The target is the glycine cleavage system H protein from Candidatus Limadaptatus.

Target sequence: MKKYTKTHEWTKAEDGVLYVGISRHAVHELGDIVYVELPEVGADVTAGAPACEIESVKAVAEVNSPVTGSVCKVNDALEGSPELLVGDPDAWIFAVQPSEAAEGLMTEEEYLAYLG

Starting antibody Fv, numbered sequentially along each chain: VH: DVQLQESGPSLVKPSQTLSLTCSVTGDSITEKSWSWIRKFPGNRLEYMGYVSYLGSPSYNPSLKSRISITRDTSKNQYYLDLNSVTTEDTATYYCANRHLYYWGQGTLVTVSA VL: DIVLTQSPATLSVTPGNSVSLSCRASQSVRKKLHWYQQKSHESPRLLIKYASRRDSGIPSRFRGRGRGTRFRLSINSVETEDFGMYFCQQSKSQPYTFGGGTKLEIK

Computed backbone of the complex, before any changes:
């Protein structure tokens, strides 16, 4: 079940690993995506802090990590096909092996209410 | 398809303001960010700055006291104003999107007494 | 500013031979390095974006590689239409900057 941040990232737990993507709202606001700067596998990430970047035709946006831990996987397909973030609602960007419990995340219903 | 076309004077006198227009067709200028680039004699290219999709400019620090990049969304145009020009501002001026995927044809501007 | 140094300044080649052009950055630009071709009396044409991605419609004989501070553009089996200027450009930091160019000319 996806959980959401106030900065428009989602996370989904599978097999002790948290997969991270951006919400449909974020995709809509960014427009066409031209590049995803993936984090390095093994990099440390901190909850609420930037982990990587997305470049769109409009702007450069940071993707914050929803959780503190270590990057264990990246979605290499996004290097050649960044448009997958637009066309696939389940497209993930990176995965984190958490070192702390994720806190302060919203359910989808809470996130939609937060958007207004 | 997006197309860009520069227009403006080809000759400007020293100390005057160089003013150019970029006309954009095939897209609304509110959907992207848009830039100006110039190429000097001798093949040196310089990125001058851009105006964002929200209308906010960003300038090369080397030019920031002299440069203004603005837009008119009703005409689907954006503009370059470069104040206090000298002969060293003689160049071919190009408009382009921010990522430099689409370029205009370029217009040569000569600064000469 | 990030300085991009291209070498060689001029490269003479017989059509059918392969060449490699170099671009070196004064500090890391990660993969935010792009290659353009400019022929006489034309606007620059994007060839390679983000170090290694060919732009749409660019022939496969053009290949980019590199990351960080060292980048190369390879042209396999140069064709007569390939002669002209080649520029690298970084988009890691404002202001964006260009290299001084490599002129590819017929031997």
């Amino acid at each position: 079940m996806k959980k959401y941040t106030k900065t428009h990232e989602w996370t989904k737990a599978e097999d002790g690993v948290l997969y991270v993507g951006i919400s449909r709202h974020a995709v809509h606001e960014l427009g066409d995506i031209v590049y995803v700067e993936l984090p390095e596998v093994g990099a440390d990430v901190t909850a609420g802090a930037p982990a990587c970047e997305i470049e769109s035709v409009k702007a450069v946006a940071e993707v914050n990590s929803p959780v503190t831990g270590s990057v264990c996987k990246v979605n290499d397909a996004l290097e050649g096909s960044p448009e997958l973030l637009v066309g696939d609602p389940d497209a993930w960007i990176f995965a984190v092996q958490p070192s702390e419990a994720a806190e302060g995340l919203m359910t989808e219903e809470e996130y939609l209410a937060y958007l207004g | 398809d997006v197309q860009l076309q520069e227009s403006g004077p080809s000759l400007v006198k020293p100390s005057q303001t160089l003013s150019l227009t970029c006309s954009v067709t095939g897209d609304s200028i509110t959907e992207k960010s848009w830039s100006w680039i110039r190429k000097f004699p001798g093949n040196r290219l310089e990125y001058m700055g851009y105006v964002s999709y929200l209308g906010s400019p960003s300038y090369n620090p080397s030019l920031k006291s002299r440069i203004s990049i603005t837009r008119d969304t009703s005409k689907n145009q954006y503009y370059l104003d470069l104040n206090s020009v000298t002969t060293e501002d003689t160049a071919t001026y190009y408009c382009a999107n921010r990522h430099l995927y689409y370029w205009g044809q370029g217009t040569l501007v000569t600064v000469s007494a | 500013d990030i300085v991009l140094t291209q070498s060689p300044a001029t490269l003479s080649v017989t059509p059918g031979n392969s060449v490699s052009l170099s671009c070196r950055a004064s500090q890391s630009v990660r993969k935010k390095l792009h290659w353009y071709q400019q022929k006489s009396h034309e606007s620059p044409r994007l060839l390679i974006k983000y170090a290694s991605r060919r732009d749409s419609g660019i022939p496969s004989r053009f290949r980019g590689r590199g990351r960080g501070t060292r980048f190369r553009l390879s042209i396999n089996s140069v064709e007569t239409e390939d002669f002209g200027m080649y520029f690298c450009q970084q988009s890691k930091s404002q202001p964006y900057t260009f290299g001084g160019g490599t002129k590819l000319e017929i031997k």

All structures and mutation effects described here come from computational predictions, and none has been measured.

Does the light-chain Y50N mutant show enhanced predicted affinity over the starting design? No, diminished. Light-chain Tyr50, in CDR-L2, rests against the target's Tyr35 and Glu55 and hydrogen bonds to that glutamate. With asparagine there, the antibody cannot be placed reliably on the target. Asparagine can form hydrogen bonds too, but it probably lacks the reach and broad surface of the ring. The starting design remains the incumbent.

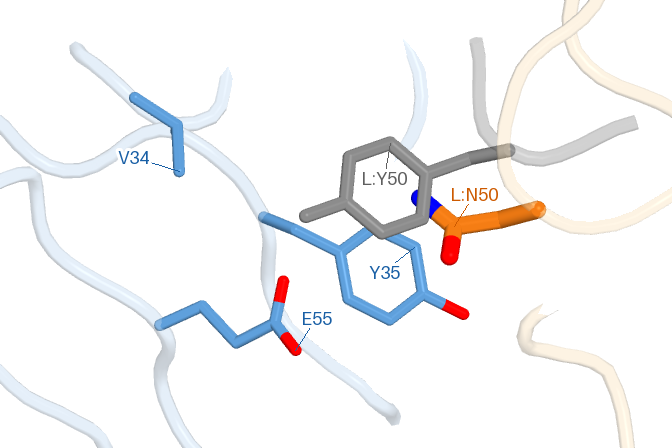
Light-chain Y50N, with the old side chain in gray, the new one in orange, and target Val34, Tyr35 and Glu55 in blue. Each close-up shows one of several predicted models, with close polar atoms joined by dashes; only those that persist from model to model count as bonds in the text.

Weaker or stronger: the binder with light-chain R30N? Stronger, by prediction. In CDR-L1, Arg30 lies against target Glu37 and forms a salt bridge with it, whereas asparagine meets the same residue through a hydrogen bond. Meanwhile, light-chain Arg67 in the framework switches its salt bridge from target Glu40 to Glu79. A compact, neutral donor seems to be enough here, though the contacts alone don't show why it does better. This mutant becomes the incumbent.

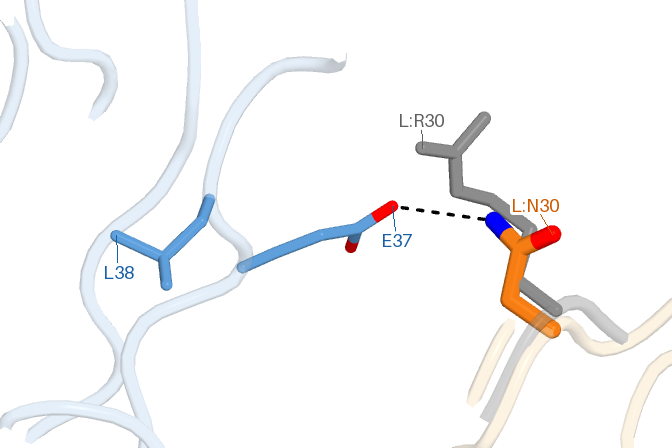
Light-chain R30N beside target Glu37 and Leu38.

Does the heavy-chain Y53P mutant lose or gain affinity relative to the incumbent? It is predicted to lose a great deal. Tyr53 in CDR-H2 leans on target Lys58, whose long hydrocarbon stem is a good partner for an aromatic ring. The proline mutant has no dependable binding geometry. Proline removes that ring and also restricts the backbone, and either change could be responsible.

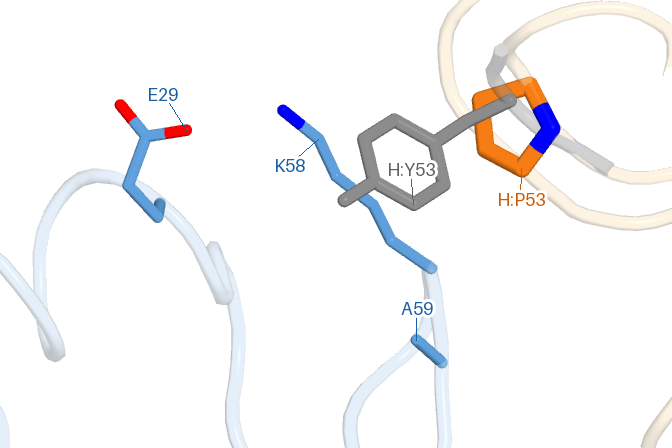
Heavy-chain Y53P with target Glu29, Lys58 and Ala59.

Suppose you are deciding whether to order the heavy-chain H99M mutant: does it bind better or worse than the incumbent? Neither, as predicted binding is about the same. In the incumbent, His99 of CDR-H3 touches target Val34. Methionine lies against target Glu55 and Val57 instead, and neighbouring heavy-chain Arg98 gains a salt bridge to Glu55 and a hydrogen bond to the backbone of target Ser56. However, light-chain Lys32 loses its own bridge to Glu55, and light-chain Arg53 leaves target Pro82. The gains and losses may simply cancel, and the mutation is not kept.

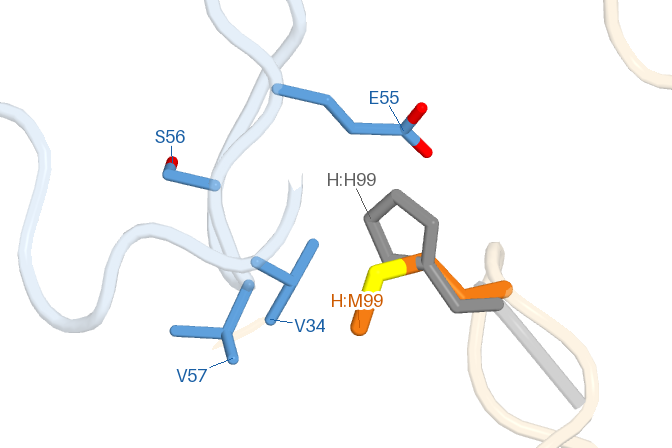
Heavy-chain H99M among target Val34, Glu55, Ser56 and Val57.

Is affinity expected to be enhanced in the heavy-chain Y101E mutant? No, it is predicted to fall below the incumbent's. Tyr101 in CDR-H3 sits against target Val34, and with glutamate in its place no convincing complex emerges. A carboxylate is a poor companion for valine's nonpolar side chain, and extra negative charge is probably unwelcome at a site so rich in glutamates.

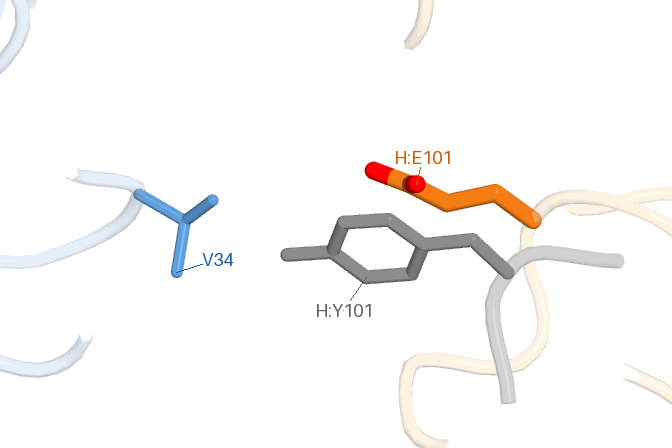
Heavy-chain Y101E next to target Val34.

Is the binder weaker or stronger with light-chain Y50R? Far weaker than the incumbent, the prediction says. Arginine might look like a natural partner for target Glu55, but it replaces a tyrosine that already hydrogen bonds to that residue while also fitting against target Tyr35. The mutant's position on the target is uncertain. Together with the asparagine result, this suggests that neither polarity nor opposite charge makes up for the ring's shape.

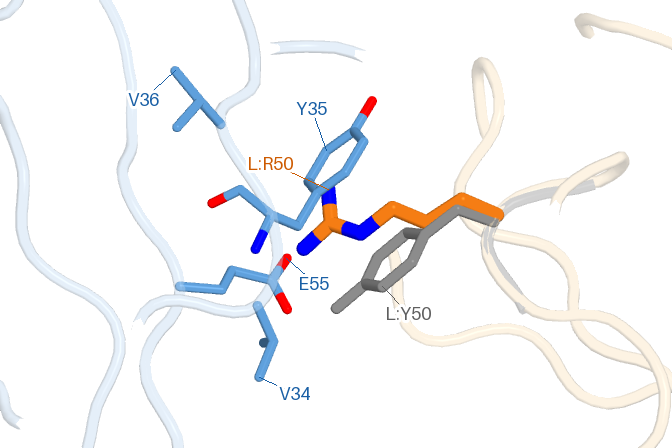
Light-chain Y50R, laid onto the earlier design's pose, with target Val34, Tyr35, Val36 and Glu55.

Can you tell whether heavy-chain H99L+L100K loses or gains affinity against the incumbent? It loses heavily in the prediction. Of these adjacent CDR-H3 residues, His99 contacts target Val34, while Leu100 has no consistent partner on the target. The double mutant yields no trustworthy arrangement from which to read new contacts. Because both residues change at once, this result alone cannot assign the loss to either.

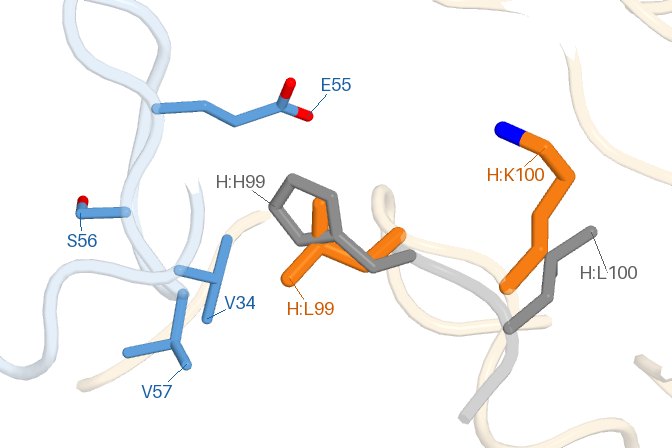
Heavy-chain H99L+L100K with target Val34, Glu55, Ser56 and Val57.

If you ordered heavy-chain L100K + light-chain K31L, should you expect better or worse binding than the incumbent's? Worse, with a steep predicted drop. Light-chain Lys31 in CDR-L1 forms a salt bridge with target Glu79, which leucine cannot do. The heavy-chain mutation again puts a charge at a position with no regular target contact. The two proteins find no well-defined fit, and either mutation, or both, could be the cause.

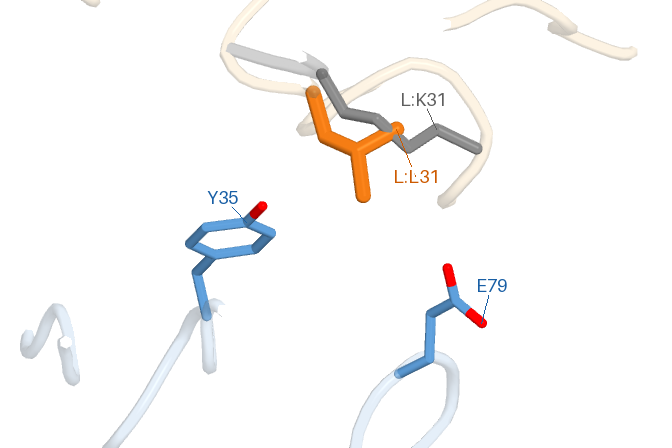
Light-chain K31L near target Tyr35 and Glu79.

Does heavy-chain H99L on its own enhance affinity over the incumbent? Yes, computed affinity is enhanced. Leucine keeps histidine's contact with target Val34 and extends to Glu55 and Val57. As with methionine, heavy-chain Arg98 picks up a salt bridge to target Glu55 and a hydrogen bond to the Ser56 backbone, but this time the light chain gives nothing up. A branched hydrophobic side chain appears well suited to touching both target valines. H99L is carried forward, and the comparison points to L100K as the harmful part of heavy-chain H99L+L100K.

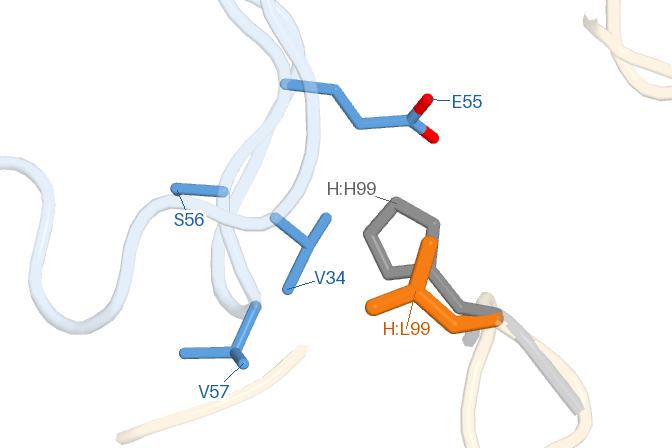
Heavy-chain H99L among target Val34, Glu55, Ser56 and Val57.

Weaker or stronger: the new incumbent with light-chain K92R added? Neither, as modelled. Lys92 in CDR-L3 pairs with target Glu37, and arginine's broader charged group reaches both Glu37 and Glu53. At the same time, light-chain Lys32 loses its bridge to Glu37. The mutation seems to redistribute salt bridges among glutamates that already have partners, so it adds little. Lysine stays.

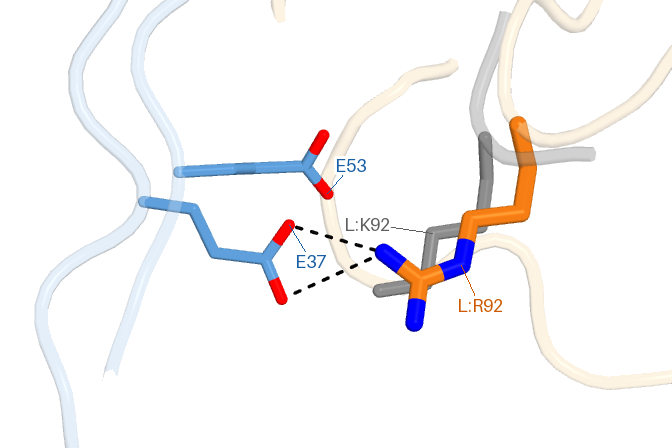
Light-chain K92R with target Glu37 and Glu53.

Is affinity lost or gained when the incumbent takes light-chain Y50M+K92R? Lost, and by a wide predicted margin. In this incumbent, light-chain Tyr50 covers target Val34 and Tyr35 and hydrogen bonds to Glu55, while light-chain Lys92 bridges to Glu37. The mutant settles into no clear binding mode. Since K92R alone makes little difference, Y50M is the likely culprit: methionine is hydrophobic, but offers neither a flat ring nor a hydroxyl.

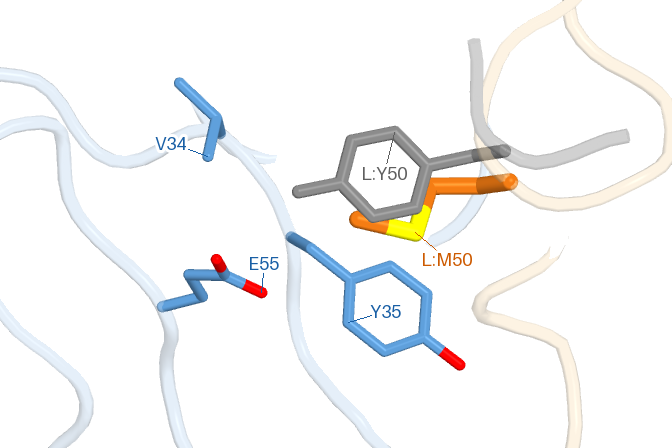
Light-chain Y50M beside target Val34, Tyr35 and Glu55.

Say heavy-chain K32Y + light-chain K32R is on your order form: does it bind better or worse than the incumbent? Better, with predicted binding improving. In CDR-H1, tyrosine takes over lysine's contact with target Val57, plausibly giving the valine a broader nonpolar face. In CDR-L1, arginine keeps lysine's contact with target Tyr35 and its salt bridges to Glu37 and Glu53, though not the one to Glu55. Heavy-chain Leu99 also slips away from target Val34. Neither mutation is tested alone, so the credit belongs to the pair, and both join the incumbent.

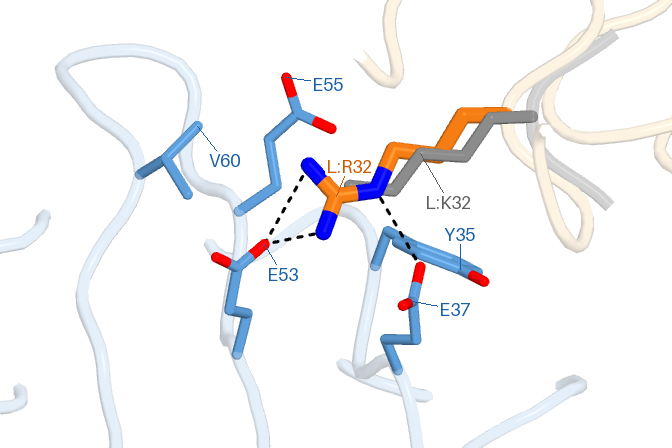
Light-chain K32R with target Tyr35, Glu37, Glu53, Glu55 and Val60.

Does the single mutant heavy-chain L100K show enhanced affinity over this incumbent? No, modelled affinity is diminished. Neither leucine nor lysine makes a lasting contact with the target, yet the interface shifts. Heavy-chain Glu31 loses a salt bridge to target Lys58, heavy-chain Tyr32 leaves Val57, and heavy-chain Leu99 trades Glu55 for Val34, while light-chain Tyr50 gains packing against Glu55. Leu100 may help hold CDR-H3 in shape, which would let it influence binding indirectly.

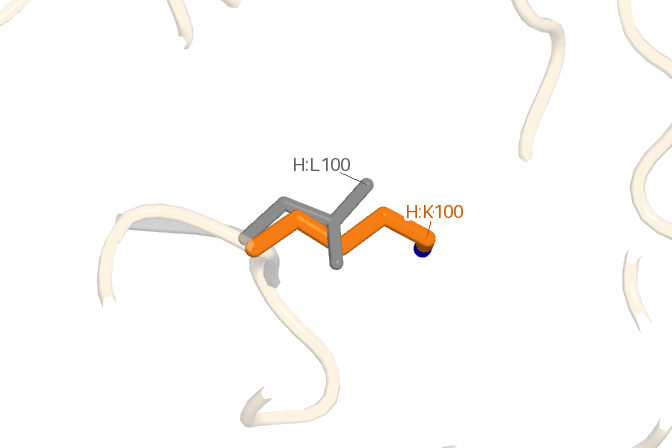
Heavy-chain L100K, with no target residue close enough to be drawn.

Does light-chain Y50V make the binder weaker or stronger? Weaker than the incumbent, according to the prediction. Valine still touches target Tyr35, but it lacks tyrosine's contact with Val34 and its hydrogen bond to Glu55. Heavy-chain Leu99 and Tyr101 both pick up contact with target Val34, apparently without making up the difference. A small hydrophobic residue seems able to do only part of tyrosine's job.

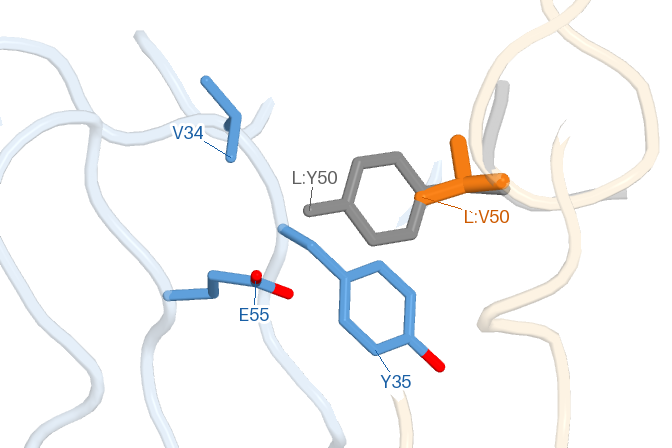
Light-chain Y50V beside target Val34, Tyr35 and Glu55.

Would you expect heavy-chain Y32G+L100K to lose or gain affinity relative to the incumbent? The computed result is a large loss. Glycine removes the CDR-H1 side chain that lies against target Val57 and may loosen the loop, while lysine again replaces Leu100, which has no stable target contact. No reliable bound structure results. The drop is larger than with L100K alone, which suggests that Tyr32 matters, at least in this combination. Neither mutation is kept.

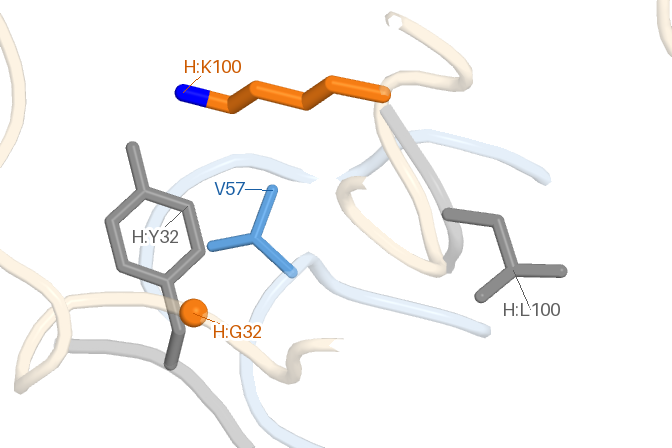
Heavy-chain Y32G+L100K with target Val57.

The best design overall carries heavy-chain K32Y+H99L and light-chain R30N+K32R. It is predicted to bind far better than the starting antibody, although confidence in its modelled interface is only moderate.

Final sequence: VH: DVQLQESGPSLVKPSQTLSLTCSVTGDSITEYSWSWIRKFPGNRLEYMGYVSYLGSPSYNPSLKSRISITRDTSKNQYYLDLNSVTTEDTATYYCANRLLYYWGQGTLVTVSA VL: DIVLTQSPATLSVTPGNSVSLSCRASQSVNKRLHWYQQKSHESPRLLIKYASRRDSGIPSRFRGRGRGTRFRLSINSVETEDFGMYFCQQSKSQPYTFGGGTKLEIK

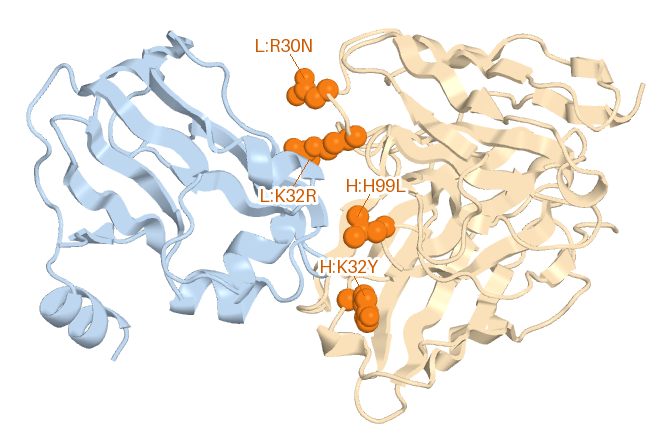
The whole final complex, with the target in pale blue, the binder in pale orange, and side chains that differ from the start as orange spheres.

So what does this target want from a binder? The predictions favor aromatic and hydrophobic side chains over its Val34, Tyr35 and Val57. Light-chain position 50 is the clearest case: tyrosine combines packing with a hydrogen bond to target Glu55, and every mutant that replaces it fares worse. On the heavy chain, they favor leucine at 99, tyrosine at 53 against target Lys58 and Ala59, and tyrosine over glutamate at 101. Heavy-chain Tyr32 against target Val57 is favored as a pair with light-chain Arg32.

Around that packing, the favored design meets the target's glutamates with positive charges and hydrogen bond donors. Light-chain Arg32 pairs with Glu37 and Glu53, light-chain Lys92 with Glu37, light-chain Arg67 with Glu79, and heavy-chain Arg98 with Glu55. The charges are reversed where heavy-chain Glu31 meets target Lys58. Heavy-chain Ser33 and Arg98 and light-chain Arg53 add hydrogen bonds to the target's backbone.

The predictions do not reward positive charge everywhere, however acidic the site looks. Neutral asparagine does better than arginine at light-chain 30, and arginine offers no advantage over lysine at light-chain 92. They argue against replacing the interface tyrosines with small or charged residues or proline, and against lysine at heavy-chain 100, where leucine appears to support the interface from behind.